The target is a DUF3010 domain-containing protein from Bradyrhizobium.

Target sequence: MKCCGVEITGSEVILVSVEKLADGSFKIIPSRSARIVLRDSSDQGSVRSFYGAISAFVKTHGVTDFAVRGRNTKGEFAGGAMTFKIEGLIQVVDGCSTVILHPTTIAASKRKHGFEVPKDAFKYQTNAFQAACCFMLK

Starting minibinder: MSNLSEEERERLINGLEEFLENLGYTEEDVEETDAEEIADEFFSEFEGAIKDQEDKEKKEEFKERFEEYKEVVEELLTSGGLKELLLKILRRIQ

The two are predicted to dock like this:
């Protein structure tokens, strides 16, 4: 079973393809161009280029499901406006099903199941990886 | 809480409260989770908030606050007082 975990911060999306193995463990499928930046959200060309890069990632990795770590709209830790624009762009990617997972849901799943980020993973992949694991264990 | 003014201390407590609510921590969860792990999660959430801040001046203010909070939270980890503080915060929330 595979899922693409997603974290959105600032103007950047982090994509982490995760496979659930037969023994129930998780591994990150190595990928290129998994950190994609929306350079200018008020420029249509930039938005189209950003969407195109996500679509290319989907095609390259055979993505069918996005598991997106959600962000709150209020409070000191609220997501920036651009992060919600990026979320919307992900939700309309052709051929993919997208689920937005609330951070409380992901955190509870991690506490319950104890999935750990693989040792060969980069630190910045942690949140996206955990969203994918949470999705695949539902 | 060694170096923080009363106003700064109150902001840290409010930030910790929001963090605990956002991740759905209960008292049992705080008691059962390593204090260092909770601190790392808090730092990660704050780093995300810094990245999400589009205003350069406010972003720098967040970075300065993050460094101040990191020092205090690390002191609490060393003293063993972090969980006591987190439980106190949770008991105030209804």
């Amino acid at each position: 079973m595979k899922c693409c975990g997603v974290e959105i911060t600032g103007s950047e999306v982090i994509l982490v393809s995760v496979e659930k193995l037969a023994d129930g463990s998780f591994k990150i499928i190595p990928s290129r161009s998994a950190r994609i930046v929306l350079r200018d959200s008020s420029d249509q060309g930039s938005v189209r280029s950003f969407y195109g890069a996500i679509s290319a990632f989907v095609k390259t990795h055979g993505v069918t499901d996005f598991a997106v770590r959600g962000r709150n709209t209020k409070g000191e830790f609220a997501g920036g406006a651009m992060t919600f624009k990026i979320e919307g762009l992900i939700q309309v990617v052709d051929g993919c099903s997208t689920v937005i997972l609330h951070p409380t849901t992901i955190a509870a799943s991690k506490r319950k199941h104890g999935f750990e980020v693989p040792k060969d993973a980069f630190k910045y992949q942690t949140n996206a990886f955990q969203a994918a694991c949470c999705f695949m264990l539902k | 809480m060694s170096n923080l003014s009363e106003e700064e201390r109150e902001r840290l407590i409010n930030g910790l409260e929001e963090f605990l609510e956002n991740l759905g921590y209960t008292e049992e969860d705080v008691e059962e989770t390593d204090a260092e792990e909770i601190a790392d999660e808090f730092f990660s959430e704050f780093e995300g908030a810094i990245k999400d801040q589009e205003d350069k001046e406010k972003k720098e203010e967040f970075k300065e606050r993050f460094e101040e909070y990191k020092e205090v939270v690390e002191e609490l980890l060393t003293s063993g007082g972090l969980k006591e503080l987190l439980l106190k915060i949770l008991r105030r929330i209804q």

All structures and binding outcomes here are computational predictions, and none has been measured.

The first step swapped E18Y, F46Y and D52S into the binder, and the result ranked far lower than the start. Binder E18 had lain along the target's G75–F77 loop and hydrogen-bonded to its backbone, F46 had touched target F77, and D52 had bonded to the backbone of target G10 and G80. The variant could not be placed reliably, so its contacts were unknown. Losing two carboxylates suited to accepting backbone hydrogen bonds may have hurt.

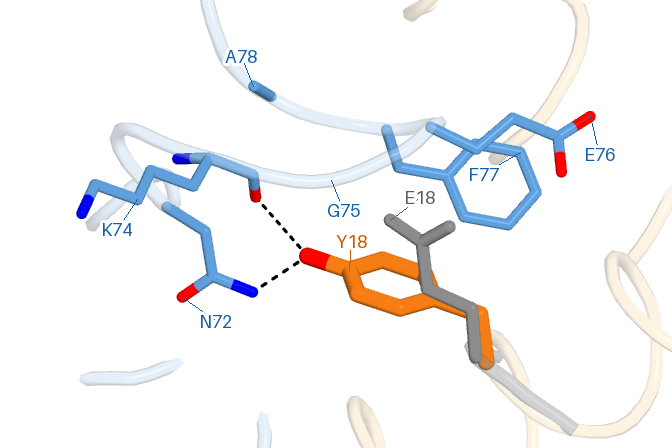
E18Y beside target K74, G75, E76 and F77, with the old side chain in gray, the new one in orange and target residues in blue. These views use one predicted model apiece and draw its polar contacts as dashes; a bond that most other predictions lack is treated as absent in the text.

Y25W, E37D and E41R together also ranked far lower, leaving the binding arrangement uncertain. Binder E37 and E41, on the third helix, had both formed salt bridges with target K110, while Y25 only grazed target R111. Shortening one acid and making the other positive plausibly spoiled the charge match with the lysine.

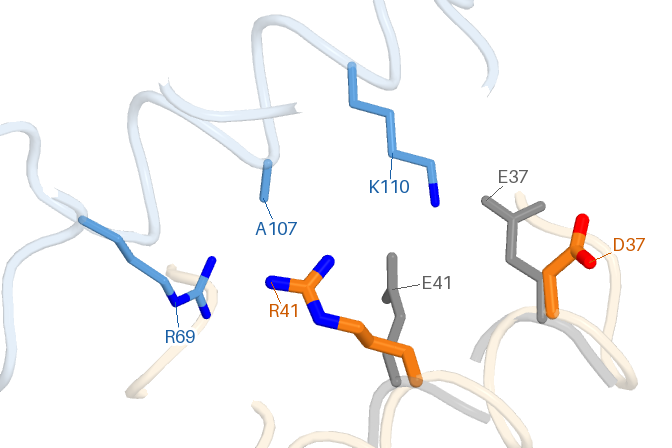
E41R and E37D near target R69, A107 and K110, with the variant laid onto the earlier pose.

Next came E18M, K51H and R65Y, for a much lower rank. Methionine could not reproduce binder E18's hydrogen bonds to the target backbone, and tyrosine lacked the charge that paired R65 with target E76. Binder K51 had rested against target T9. With no dependable model of the complex, weakened polar contacts were only a possible cause.

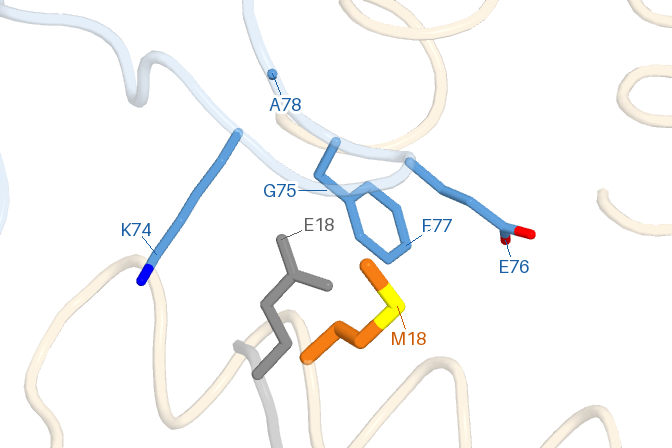
E18M next to the target loop from K74 to A78.

The pair E18Y and D52F ranked far below the start and had no trustworthy placement. Binder D52 had sat against target G79 and G80, where the glycines leave the backbone accessible. A phenyl ring is bulky there and cannot take over aspartate's hydrogen bonds, although the swap at binder position 18 could equally have been responsible.

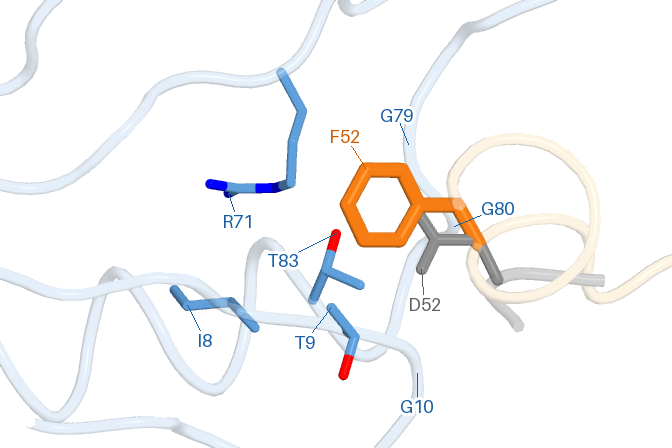
D52F among target T9, G10, R71, G79 and G80.

With L23T and E45K, the rank fell steeply and the docking was unresolved. Binder L23, on the first helix, had covered target P103 and A107, a nonpolar patch that a smaller, polar threonine would probably fill less well. Binder E45 had made a salt bridge with target R69, so lysine would have brought like charges together.

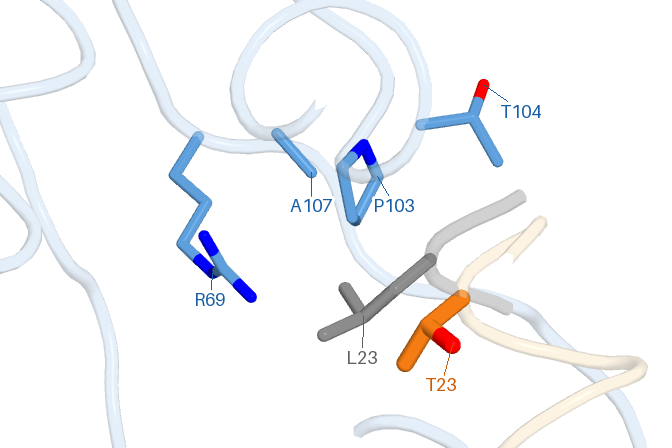
L23T near target P103, T104 and A107, with the variant overlaid on the earlier pose.

G24A, E41Q and E54P likewise ranked far lower, without a credible complex. Binder G24 sat in a loop and hydrogen-bonded through its backbone to target R111, and glycine permits turns that other residues find awkward. Glutamine also removed one partner charge for target K110, while proline constrained a binder loop that had only brushed target M82. Any of these could have contributed.

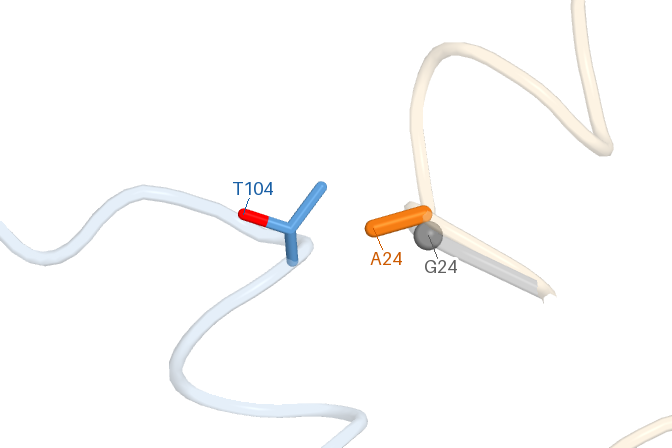
G24A beside target T104, with the variant superimposed on the earlier pose.

Three aromatic swaps, D29Y, A49F and E54F, ranked far lower too, and the binder's position was unclear. Binder D29, on the second helix, had paired with target R111, a salt bridge tyrosine cannot make. The little methyl group of binder A49 already reached target F77, so a full ring may have crowded it.

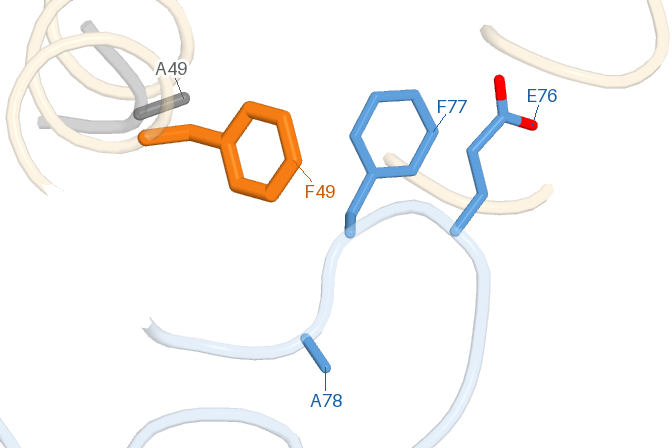
A49F next to target E76, F77 and A78.

The step combining N22L and D40E ranked far higher and became the working design. Binder N22 had hydrogen-bonded to target N72. Leucine instead nestled against target F77 and P103, and its backbone hydrogen-bonded with target T104. Binder F19 also gained contact with F77, while E18 lost its bond to that residue's backbone.

An aromatic ring and a proline make good surroundings for leucine, so better hydrophobic burial was a reasonable interpretation. Binder position 40 had no consistent target contact before or after, but neither swap was tested alone, and the gain belonged to the pair.

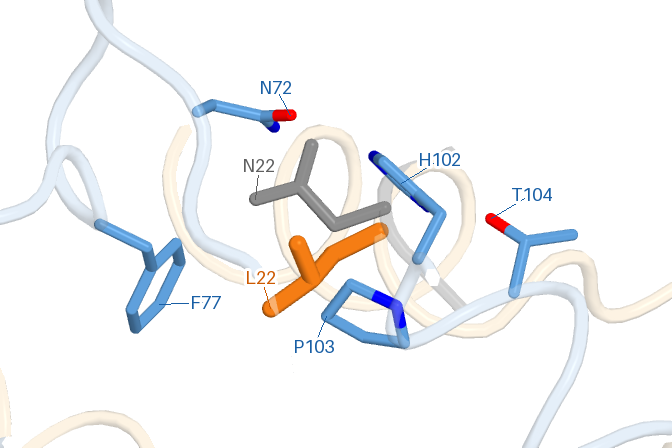
N22L among target N72, F77, H102, P103 and T104.

E45N with R65K ranked about level with the working design and was not carried forward. Binder N45 replaced the salt bridge to target R69 with a hydrogen bond and still touched target F77, while K65 preserved the salt bridge to target E76. Elsewhere, binder F62 settled against E76 and D52 lost its bond to target G80. The result suggested that position 45 could do without a negative charge if it kept a polar link to the arginine.

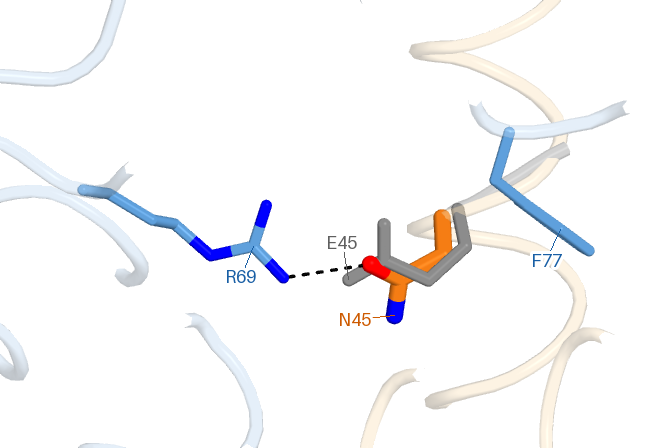
E45N beside target R69 and F77.

The rank dropped sharply with E18V, G24E and E37W, and no reliable arrangement emerged. Valine could not maintain binder E18's hydrogen bond to the backbone of target E76. Glutamate replaced the flexible loop glycine near target R111, and tryptophan removed an acid facing target K110. Three separate attachment points had changed, so the loss could not be traced to one.

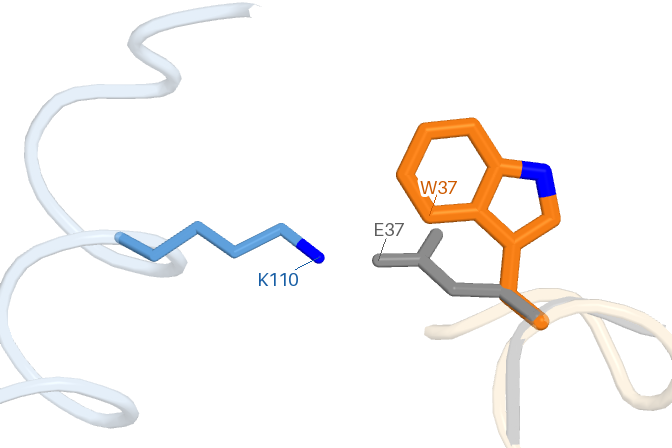
E37W near target K110, with the variant laid onto the earlier pose.

G24S and E45V ranked far below the working design, again with uncertain docking. Unlike asparagine, valine at binder position 45 offered target R69 no hydrogen-bonding group, and its branched shape is less comfortable in a helix. Even a small serine might also have altered the binder turn that presented its backbone to target R111.

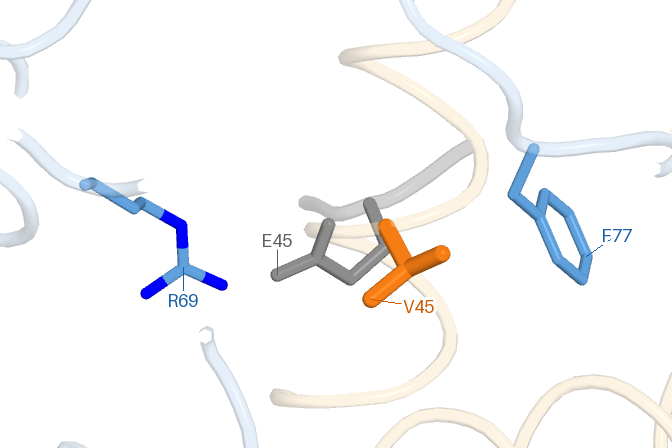
E45V next to target R69 and F77.

L22Q, E41Q and F42V ranked much lower, and the binder shifted on the target. Binder Q22 left target F77 and P103 to lie against N72 and K74, hydrogen-bonding to the backbone of T73 and K74. Binder Q41 lost the salt bridge to target K110, V42 no longer held contact with F77, and E18 lost its hold on target E76 and F77.

New contacts appeared, with binder F19 meeting target N72 and the backbones of binder L23 and G24 bonding to target T104. These apparently did not compensate for the lost charge pairing and the thinner cover around F77.

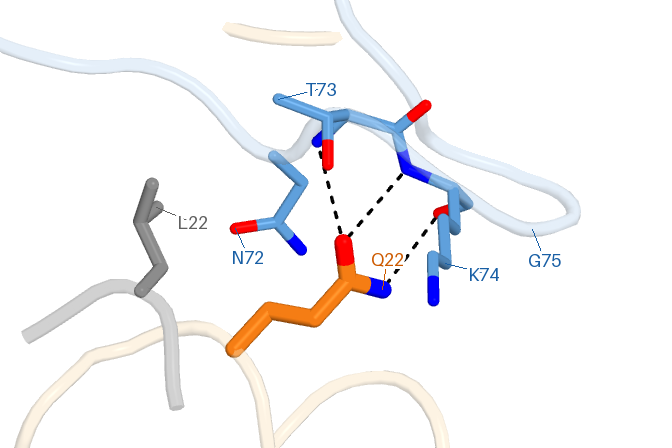
L22Q near target N72, T73, K74 and G75, with the old binder laid onto the new pose.

G15R, F46Y and F62M ranked higher, and all three joined the working design. Binder G15 and F62 had only skimmed target E76, whereas R15 and M62 lay against it. Binder Y46 kept its ring on target F77 while also touching and hydrogen-bonding to E76. Meanwhile, binder R65 lost its salt bridge with E76, and D52 lost contact with target G80.

Tyrosine suited a place where an aromatic and an acidic residue sit side by side. Fuller enclosure of E76 may have explained the gain, though no swap was isolated. F46Y had also been in the much lower-ranked first step, a reminder that a group's outcome is no verdict on each member.

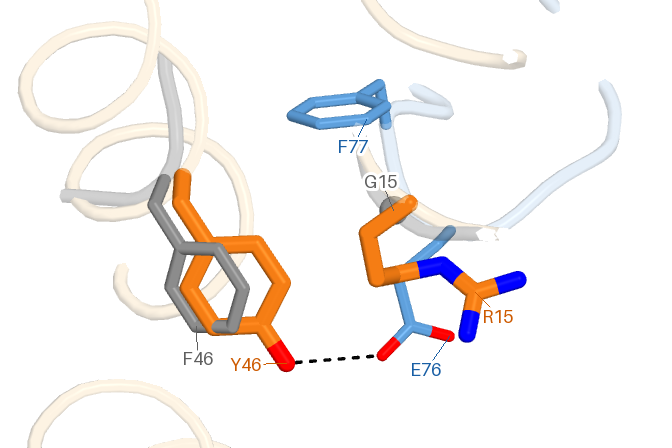
F46Y and G15R beside target E76 and F77.

F19I, F42G and E54Y sent the rank far lower and left no convincing placement. Binder F19 and F42 had both pressed against target F77, so the swaps removed two rings from around it, and glycine may have loosened the third helix as well. Binder E54 had by then been hydrogen-bonding to the backbone of target M82, a link tyrosine might not have kept.

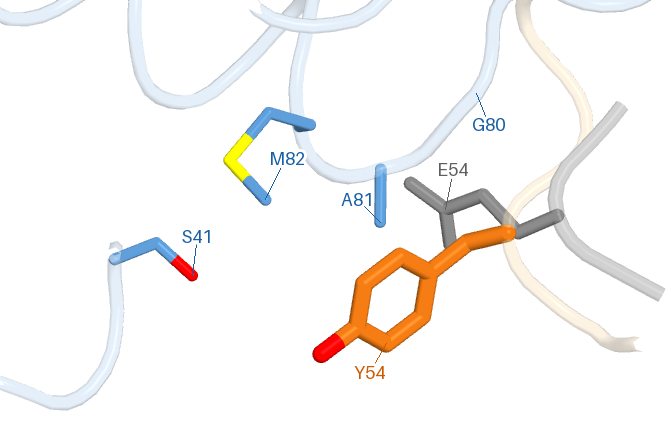
E54Y near target S41, G80, A81 and M82.

L23V with E45R also ranked far lower, with the bound arrangement in doubt. Valine kept binder position 23 nonpolar but had less reach toward target P103 and A107. Arginine at binder position 45 would have faced target R69. As in the earlier step at these positions, poorer packing and charge repulsion were both plausible and could not be separated.

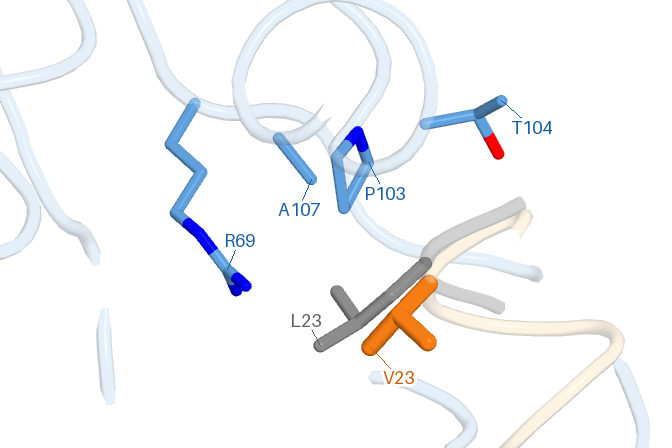
L23V near target P103, T104 and A107, with the variant overlaid on the earlier pose.

R15A, E18R and E54Q ranked lower than the working design. Binder A15 made only glancing contact with target E76 and F77. Binder R18 still touched F77 but lost G75, E76 and the backbone hydrogen bond, and Q54 merely brushed target M82. Binder Y46 also lost its hydrogen bond to E76, and M62 its contact there. Putting a positive residue at position 18, near an acidic loop, might have looked attractive, yet the variant as a whole engaged that loop less.

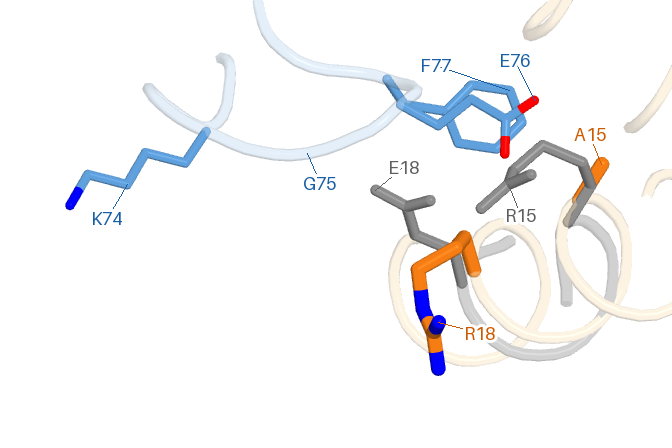
E18R and R15A beside target K74, G75, E76 and F77.

L22M and Y46R ranked far lower, and the complex could not be modelled with confidence. Methionine is hydrophobic but may have fitted between target F77 and P103 less snugly than binder L22. Arginine could in principle have paired with target E76, but it gave up the ring that binder Y46 had laid against F77.

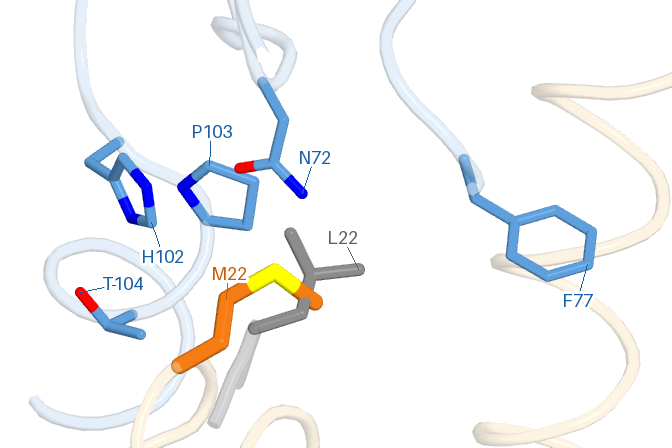
L22M among target N72, F77, H102, P103 and T104.

The best design overall carried G15R, N22L, D40E, F46Y and F62M. It ranked far higher than the start, and its interface was predicted with confidence.

Final sequence: MSNLSEEERERLINRLEEFLELLGYTEEDVEETDAEEIAEEFFSEYEGAIKDQEDKEKKEEMKERFEEYKEVVEELLTSGGLKELLLKILRRIQ

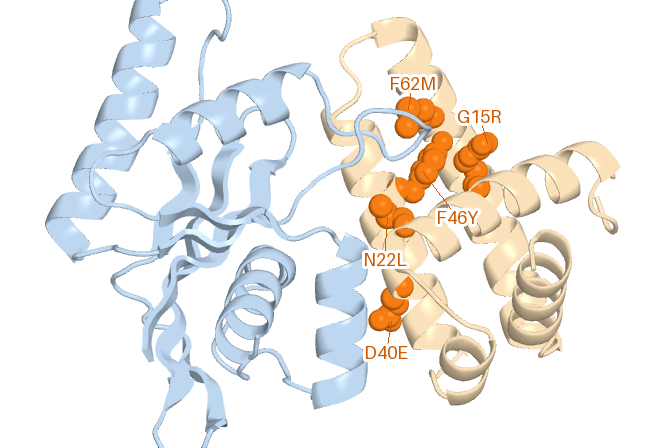
The final complex, with the target in pale blue, the binder in pale orange and the side chains that differ from the start as orange spheres.

Because the swaps came in groups, the preferences at individual positions are inferences. The predictions favor a binder that wraps target F77 in nonpolar surface, with leucine at binder position 22, aromatic rings at 19, 42 and 46, and a small alanine at 49. Binder L22 and L23 extend that surface to target P103 and A107. Next door, target E76 appears best served by a hydrogen bond from binder Y46, contact from R15 and M62, and a salt bridge from K58.

Around this core, the predictions favor acidic side chains at binder positions 18, 52 and 54 for the backbone of target E76, G10 and M82, respectively. They also favor matched charges, with binder D29 at target R111, E37 and E41 at target K110, and K51 at target E12. Binder position 45 can apparently meet target R69 with either glutamate or asparagine, and glycine remains the safest choice at 24.

The changes to avoid, judging by the lower-ranked variants, are positive charges facing target R69 or K110, loss of the binder's rings around target F77, shorter or more polar replacements for its leucines at 22 and 23, and bulky aromatics in place of the acids that hold the target's backbone.